Engineer: A methionine sits among glutamates on a helix of our target, a carrier domain-containing protein from Gammaproteobacteria.

The target sequence is: MVTSIEQTLLDMLRKHINDGRMLAVDTDFVSGLGLESIQVMEFIMEVEEQFDIAIDLDTLSNVRSVDGLAAVVAKATGGVS

The starting nanobody is: QVQLVESGGGLVQPGGSLRLSCAASGSIGGFNYMGWYRQAPGEQRESVASMSYDGLAFYADSVKGRFTISRDNAKNTVALQMNSLKPEDTAVYYCHARRTSGGRARNYWGQGTQVTVSS

Backbone model:
């Protein structure tokens, strides 16, 4: 089941990858999708703006796919009270 | 107020080199990213190179191997060494800095410096 955050990220990613291929939440941005490292960095910046969040550098170094990024976004937007 | 001031642009022959520099003023803290974007006439602005505070460098494939980004966190400066320049590198180059604090991301832009590569 794709989460709401995951679907939003897939929709945003589709704007960068518009060749008709299926996008999965677990596909590595670089090795699987062929994105340049700077494109991944820019995508993450777009995500920060979309969700009005800040992703710290330690967390960012472990983000490789939509599902990993969605987990970070969920933590940052949902909070832990 | 944060101000970004670029320098080092100019006219150069193909195969030549230029070094762009950018200094940020009016900020006490550092920036999560500092880097360079460029825009040629009639085209969209595109990212060229960026460097994280921790020194991780990111490059567009079109410049990888020819351009080298560096930064000095103590001075809040970023530089772009541009070697083996080609006519397609002709553009206005913009310094960019991004700071993430208080749960908000803020982007800062310089006014741009012209780089022209012409035979």
């Amino acid at each position: 089941m794709v989460t709401s955050i995951e679907q939003t990220l897939l929709d945003m990613l589709r704007k960068h990858i518009n060749d008709g291929r299926m996008l999965a939440v677990d596909t590595d941005f670089v090795s699987g999708l062929g994105l340049e490292s700077i494109q991944v960095m820019e995508f993450i910046m777009e995500v920060e703006e979309q969700f009005d969040i800040a992703i710290d550098l330690d967390t960012l170094s472990n983000v490789r796919s939509v599902d990993g990024l969605a987990a970070v976004v969920a933590k940052a937007t949902g909070g832990v009270s | 107020q944060v101000q970004l001031v670029e320098s080092g642009g100019g006219l150069v022959q193909p195969g030549g080199s230029l070094r762009l520099s950018c200094a940020a003023s009016g900020s006490i803290g550092g920036f999560n990213y500092m880097g360079w974007y460029r825009q040629a006439p009639g085209e969209q602005r595109e990212s060229v190179a960026s460097m994280s505070y921790d020194g991780l460098a990111f490059y567009a494939d079109s410049v990888k191997g020819r351009f080298t980004i560096s930064r000095d966190n103590a001075k809040n400066t970023v530089a772009l060494q541009m070697n083996s320049l080609k006519p397609e590198d002709t553009a206005v180059y913009y310094c960019h800095a991004r700071r993430t604090s208080g749960g908000r991301a803020r982007n800062y832009w310089g006014q741009g410096t012209q780089v022209t590569v012409s035979s």

Analyst: That is target M45, with M41 and I38 along the helix on one side and E48 and E49 on the other. All structures and outcomes here are computed, and none is confirmed by experiment. Numbering runs sequentially along each chain, without an antibody scheme.

Engineer: The first candidate is Y33F/Y59N. Binder Y33, in CDR1, rests against target M41, M45 and L60, while Y59, in CDR2, grazes target E36, S37 and I38. Keep or toss?

Analyst: Toss; predicted binding worsens. The candidate has no reliable placement on the target, so its new contacts are unknown, and neither the lost hydroxyl at 33 nor the lost ring at 59 can be singled out.

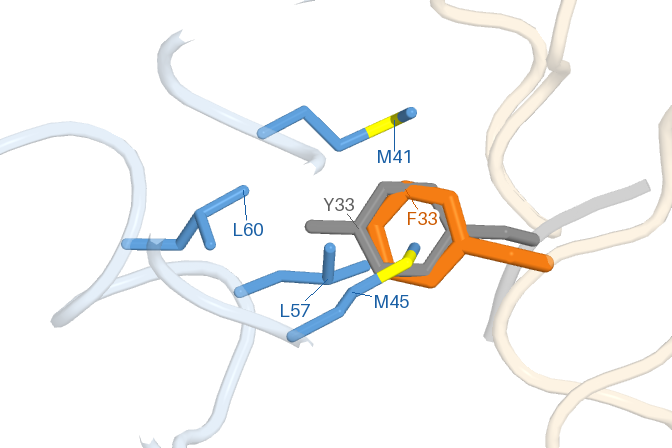
Y33F is shown with the old side chain gray, the new one orange, and target M41, M45, L57 and L60 blue. Only one of the repeated predictions is pictured each time, with dashes for its possible hydrogen bonds; a bond that most other predictions lack is treated as absent in the text.

Engineer: Binder R98, in CDR3, forms salt bridges with target E48 and E49, lies against M45 and hydrogen-bonds to its backbone. Is R98N an upgrade?

Analyst: No, a predicted downgrade, with no dependable pose. Asparagine is short and neutral, so it probably cannot reach across the methionine to the glutamates as arginine does.

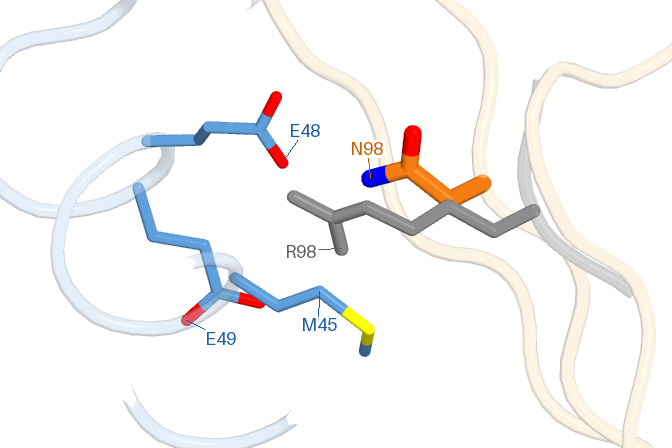
R98N is shown with target M45, E48 and E49.

Engineer: Y33T/R98N replaces both that arginine and the tyrosine on the target's methionines. What does it do to affinity?

Analyst: It reduces predicted affinity, and the binding geometry is uncertain. R98N is unfavorable alone, so this says little about threonine except that it offers no rescue.

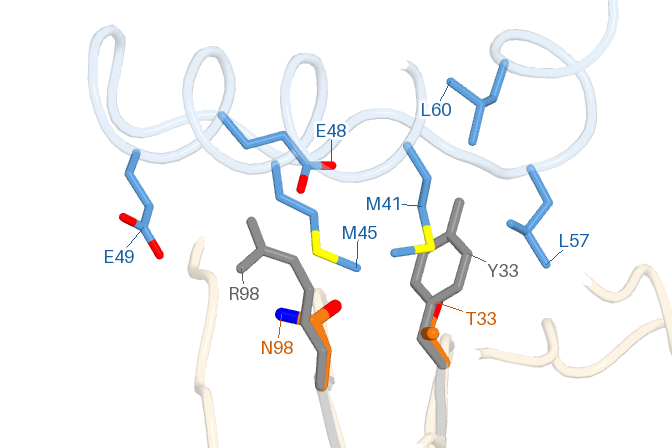
Y33T/R98N is laid onto the earlier design's pose beside target M41, M45, E48 and E49.

Engineer: In CDR3, T100 touches target A54, and G103 skims target D52, I53 and A54. T100I/G103M: keep or toss?

Analyst: Toss; modelled binding worsens, and no clear pose emerges. Glycine may let the loop approach more closely than methionine allows, though T100I could also be responsible.

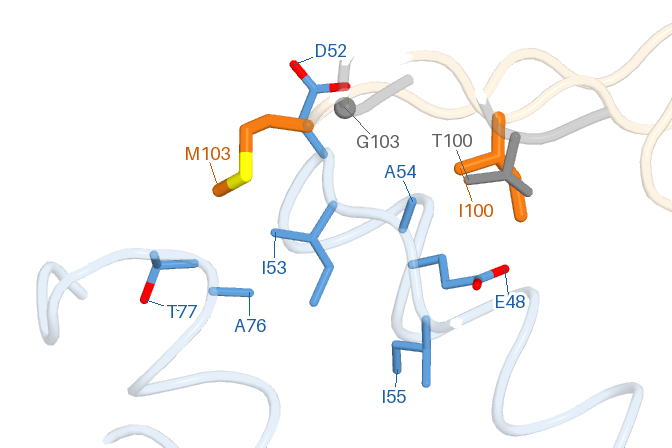
T100I/G103M is shown with target D52, I53, A54 and I55.

Engineer: In CDR2, F58 covers target S37, I38 and M41, beside the lightly engaged Y59. Is F58S/Y59L an upgrade?

Analyst: No, a computed downgrade, without a trustworthy pose. Small, polar serine would plausibly leave that hydrophobic patch uncovered, but its effect is entangled with that of Y59L.

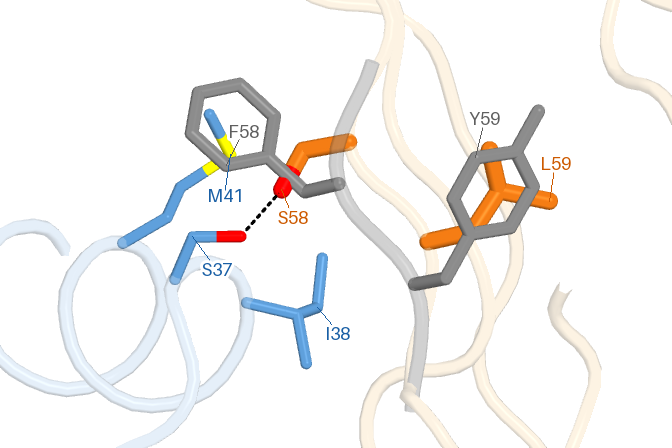
F58S/Y59L is shown with target S37, I38 and M41.

Engineer: L56M/F58L changes the same phenylalanine, plus a CDR2 leucine with no consistent target contact. What happens to affinity?

Analyst: Predicted affinity rises greatly, and this becomes the baseline. Binder L58 lies against target I38 and M41, while M56 stays unengaged. Elsewhere, binder Y37 packs against target E42, H96 meets M45, and R98 hydrogen-bonds to the I55 backbone. Binder S52 leaves target L57, and R98 and N107 lose their bonds to target E49. Leucine may preserve hydrophobic cover while letting the nanobody settle differently, though the gain belongs to the pair.

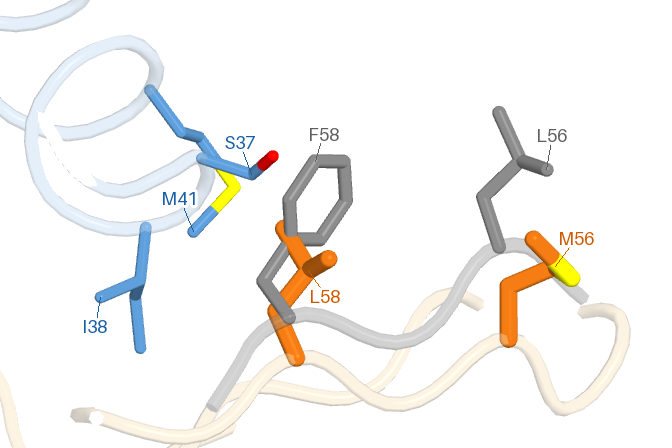
L56M/F58L is shown with target S37, I38 and M41.

Engineer: Binder Y33 now touches target M41 and L57, and R104, in CDR3, forms a salt bridge with target D52. Y33H/R104E: keep or toss?

Analyst: Toss; predicted binding worsens sharply, and the pose is unresolved. Glutamate would likely repel D52, and histidine is rather polar for the patch around M41. Either could contribute.

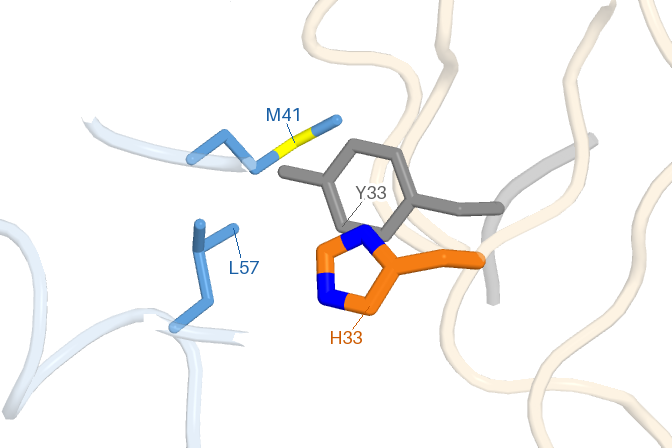
Y33H is shown with target M41 and L57.

Engineer: In CDR3, H96 contacts target M45, and G103 shares a backbone hydrogen bond with target A54. Is H96W/G103W an upgrade?

Analyst: No, a large predicted downgrade, with no credible placement. Tryptophan may be too bulky at either position, particularly where the backbones come close enough to bond.

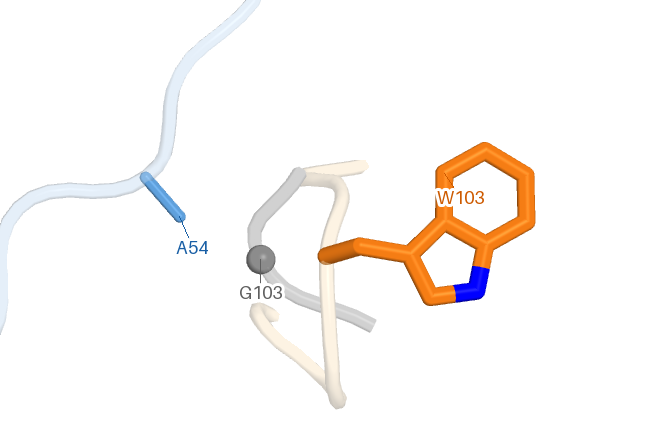
G103W is shown with target A54.

Engineer: Y33V/A105S alters the tyrosine on target M41 and L57, and a CDR3 alanine against target E48. What does it do to affinity?

Analyst: It reduces expected affinity greatly and leaves no reliable contacts to read. Valine may be too short to span the hydrophobic patch, but serine's part is unknown.

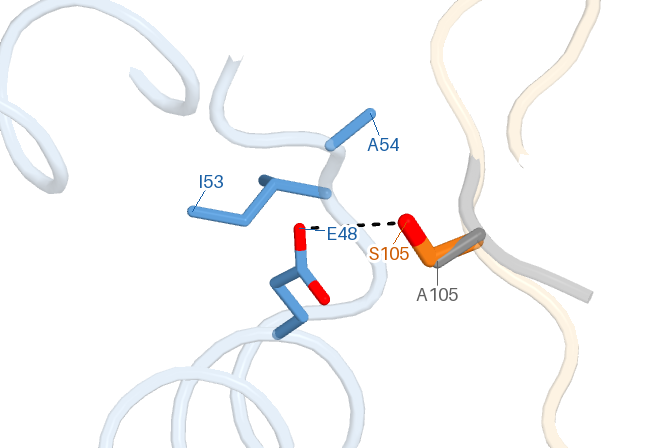
A105S is shown with target E48, I53 and A54.

Engineer: R104I changes only the arginine that lies against target D52 and pairs with its charge. Keep or toss?

Analyst: Toss; computed binding is far worse, and the pose is uncertain. Isoleucine cannot form a salt bridge, which suggests that this charge pair helps anchor CDR3.

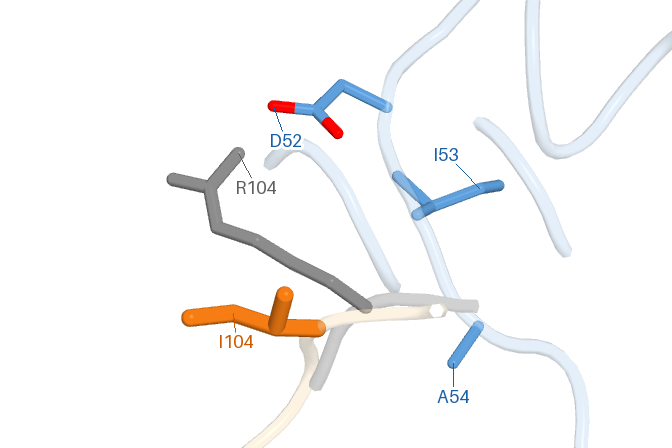
R104I is shown with target D52, I53 and A54.

Engineer: In CDR1, N32 has no lasting target contact, while Y33 rests on target M41 and L57. Is N32D/Y33M an upgrade?

Analyst: Yes, a predicted upgrade, and the new baseline. Binder M33 reaches target M45 as well as M41 and L57, D32 just brushes L57, and binder N107 regains its hydrogen bond to target E49. A flexible, nonpolar methionine may mold to this patch better than a rigid ring, although the substitutions arrive together.

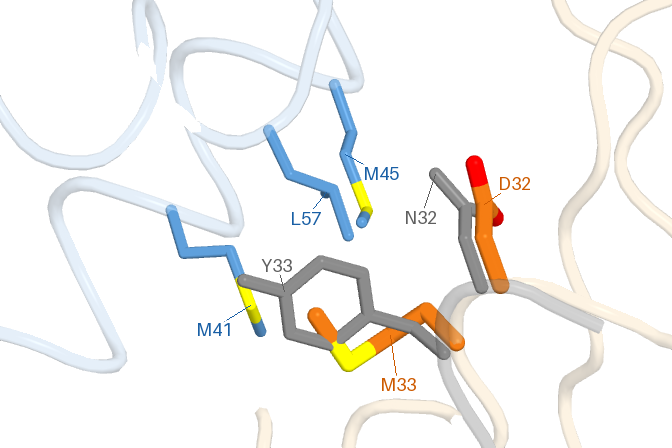
N32D/Y33M is shown with target M41, M45 and L57.

Engineer: Binder S50, in CDR2, touches target M41. R98 lies along target M45, pairs with E48 and bonds to the I55 backbone. What does S50R/R98H do to affinity?

Analyst: It reduces modelled affinity steeply. Binder R50 contacts target I38 and M41. H98 touches target M45 and hydrogen-bonds to E48, but the salt bridge and backbone bond are gone. As with R98N, lost reach and charge are a plausible cause, and placing arginine on a hydrophobic patch may add a cost.

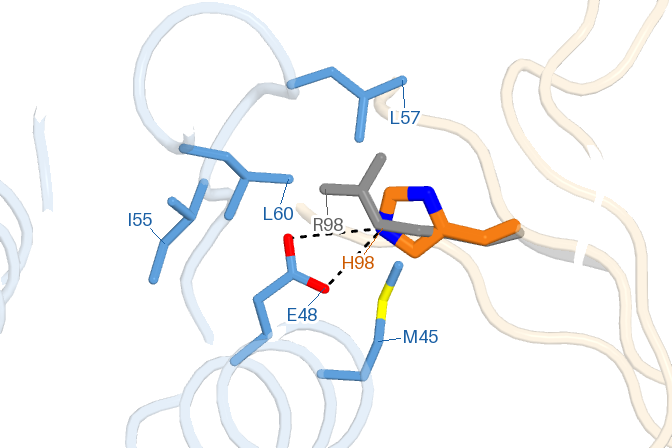
R98H is shown with target M45, E48 and I55.

Engineer: D32N/S50A reverts the residue brushing target L57 and trims the serine on target M41. Keep or toss?

Analyst: Either. Predicted binding is about the same, so the baseline stays. Binder N32 rests against target L57 and A50 still meets M41, while N107 loses its bond to E49. Apparently neither the charge at 32 nor the hydroxyl at 50 is essential, which points tentatively to M33 for the earlier gain.

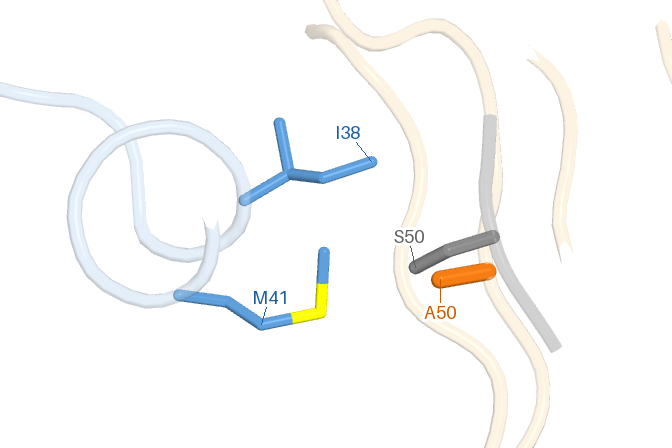
S50A is shown with target I38 and M41.

Engineer: In the baseline, N107 of CDR3 hydrogen-bonds to target E49. Is N107F an upgrade?

Analyst: Yes, a computed upgrade, carried forward as the baseline. The ring trades that bond for packing against target M45, E48 and E49. Binder A105 gains contact with target A54, and R106 forms a salt bridge with D52, while M33 loses M45 and T100 loses A54. Glutamates have nonpolar stems, which together with the methionine probably offer a good surface for a ring.

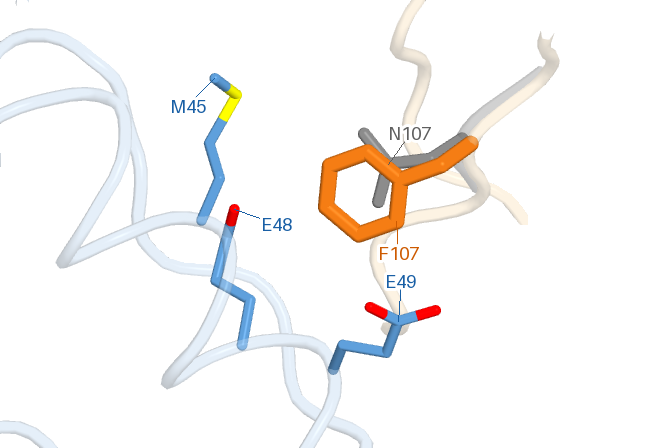
N107F is shown with target M45, E48 and E49.

Engineer: Binder Y53, in CDR2, makes no regular contact with the target. What does Y53S do to affinity?

Analyst: It leaves predicted affinity essentially alone, and the baseline stands. Serine is equally unengaged, probably explaining the tolerance. Target M45 gains contact with binder M33 and loses it with H96.

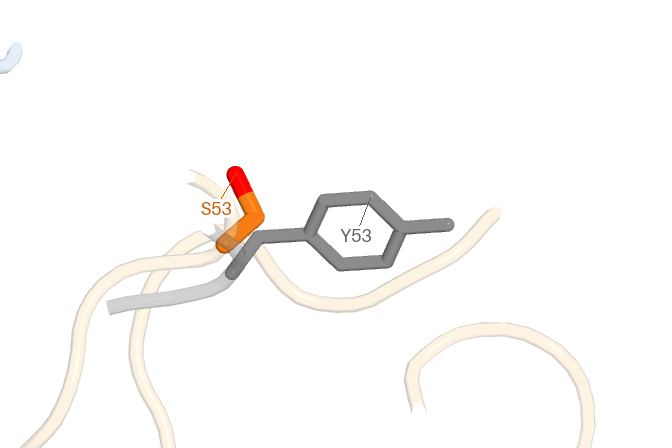
Y53S is shown with no target residue near enough to draw.

Engineer: Binder M33 sits against target M41 and L57, and S52, in CDR2, now lacks a stable contact. M33L/S52A: keep or toss?

Analyst: Either. Expected binding hardly changes, so the baseline is retained. Binder L33 touches target M41 and M45, and A52 remains unengaged. Leucine seems to supply similar nonpolar cover.

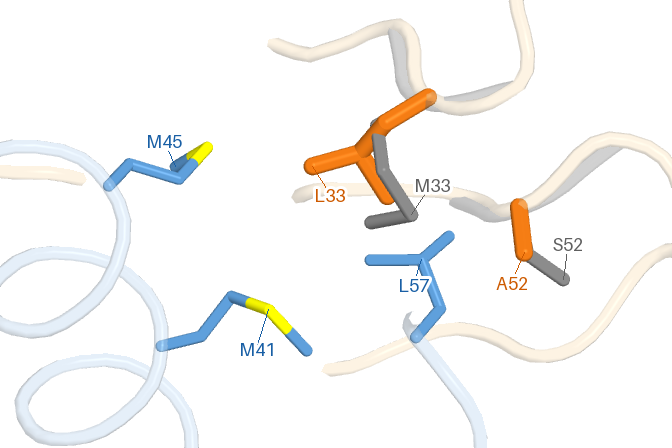
M33L/S52A is shown with target M41, M45 and L57.

Engineer: Which design comes out best overall?

Analyst: The one carrying N32D/Y33M/L56M/F58L/N107F. Its predicted binding is far better than the starting design's, with moderate confidence in the modelled interface.

Its sequence is: QVQLVESGGGLVQPGGSLRLSCAASGSIGGFDMMGWYRQAPGEQRESVASMSYDGMALYADSVKGRFTISRDNAKNTVALQMNSLKPEDTAVYYCHARRTSGGRARFYWGQGTQVTVSS

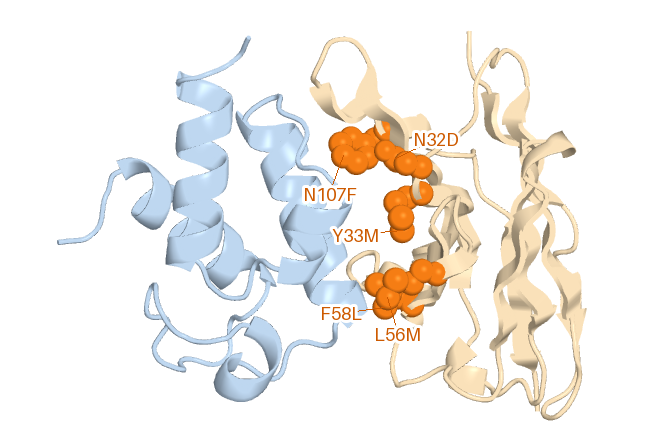
The final complex is shown with the target pale blue, the binder pale orange, and side chains that differ from the start as orange spheres.

Engineer: What does this target want from a binder?

Analyst: The predictions favor nonpolar cover along the target's helix. That means leucine at binder position 58 against target I38 and M41, methionine or leucine at 33 against M41, and phenylalanine at 107 across M45, E48 and E49.

On the acidic side, they favor long, positive side chains, with binder R98 paired to target E48 and R104 to target D52, which R106 also reaches. Small residues at binder 103 and 105 accompany backbone hydrogen bonds to target A54 and I53. Binder H96 touches target M45, while the framework meets target E42 through Y37 and S47, and E36 through D61, though no candidate tests those framework contacts.

The predictions most directly discourage replacing R98 or R104 with shorter, uncharged residues. From paired substitutions, and so with less certainty, they also discourage bulk at 96 and 103, arginine at 50, and small or polar residues at 33 and 58. Binder positions 32, 52 and 53 appear more forgiving.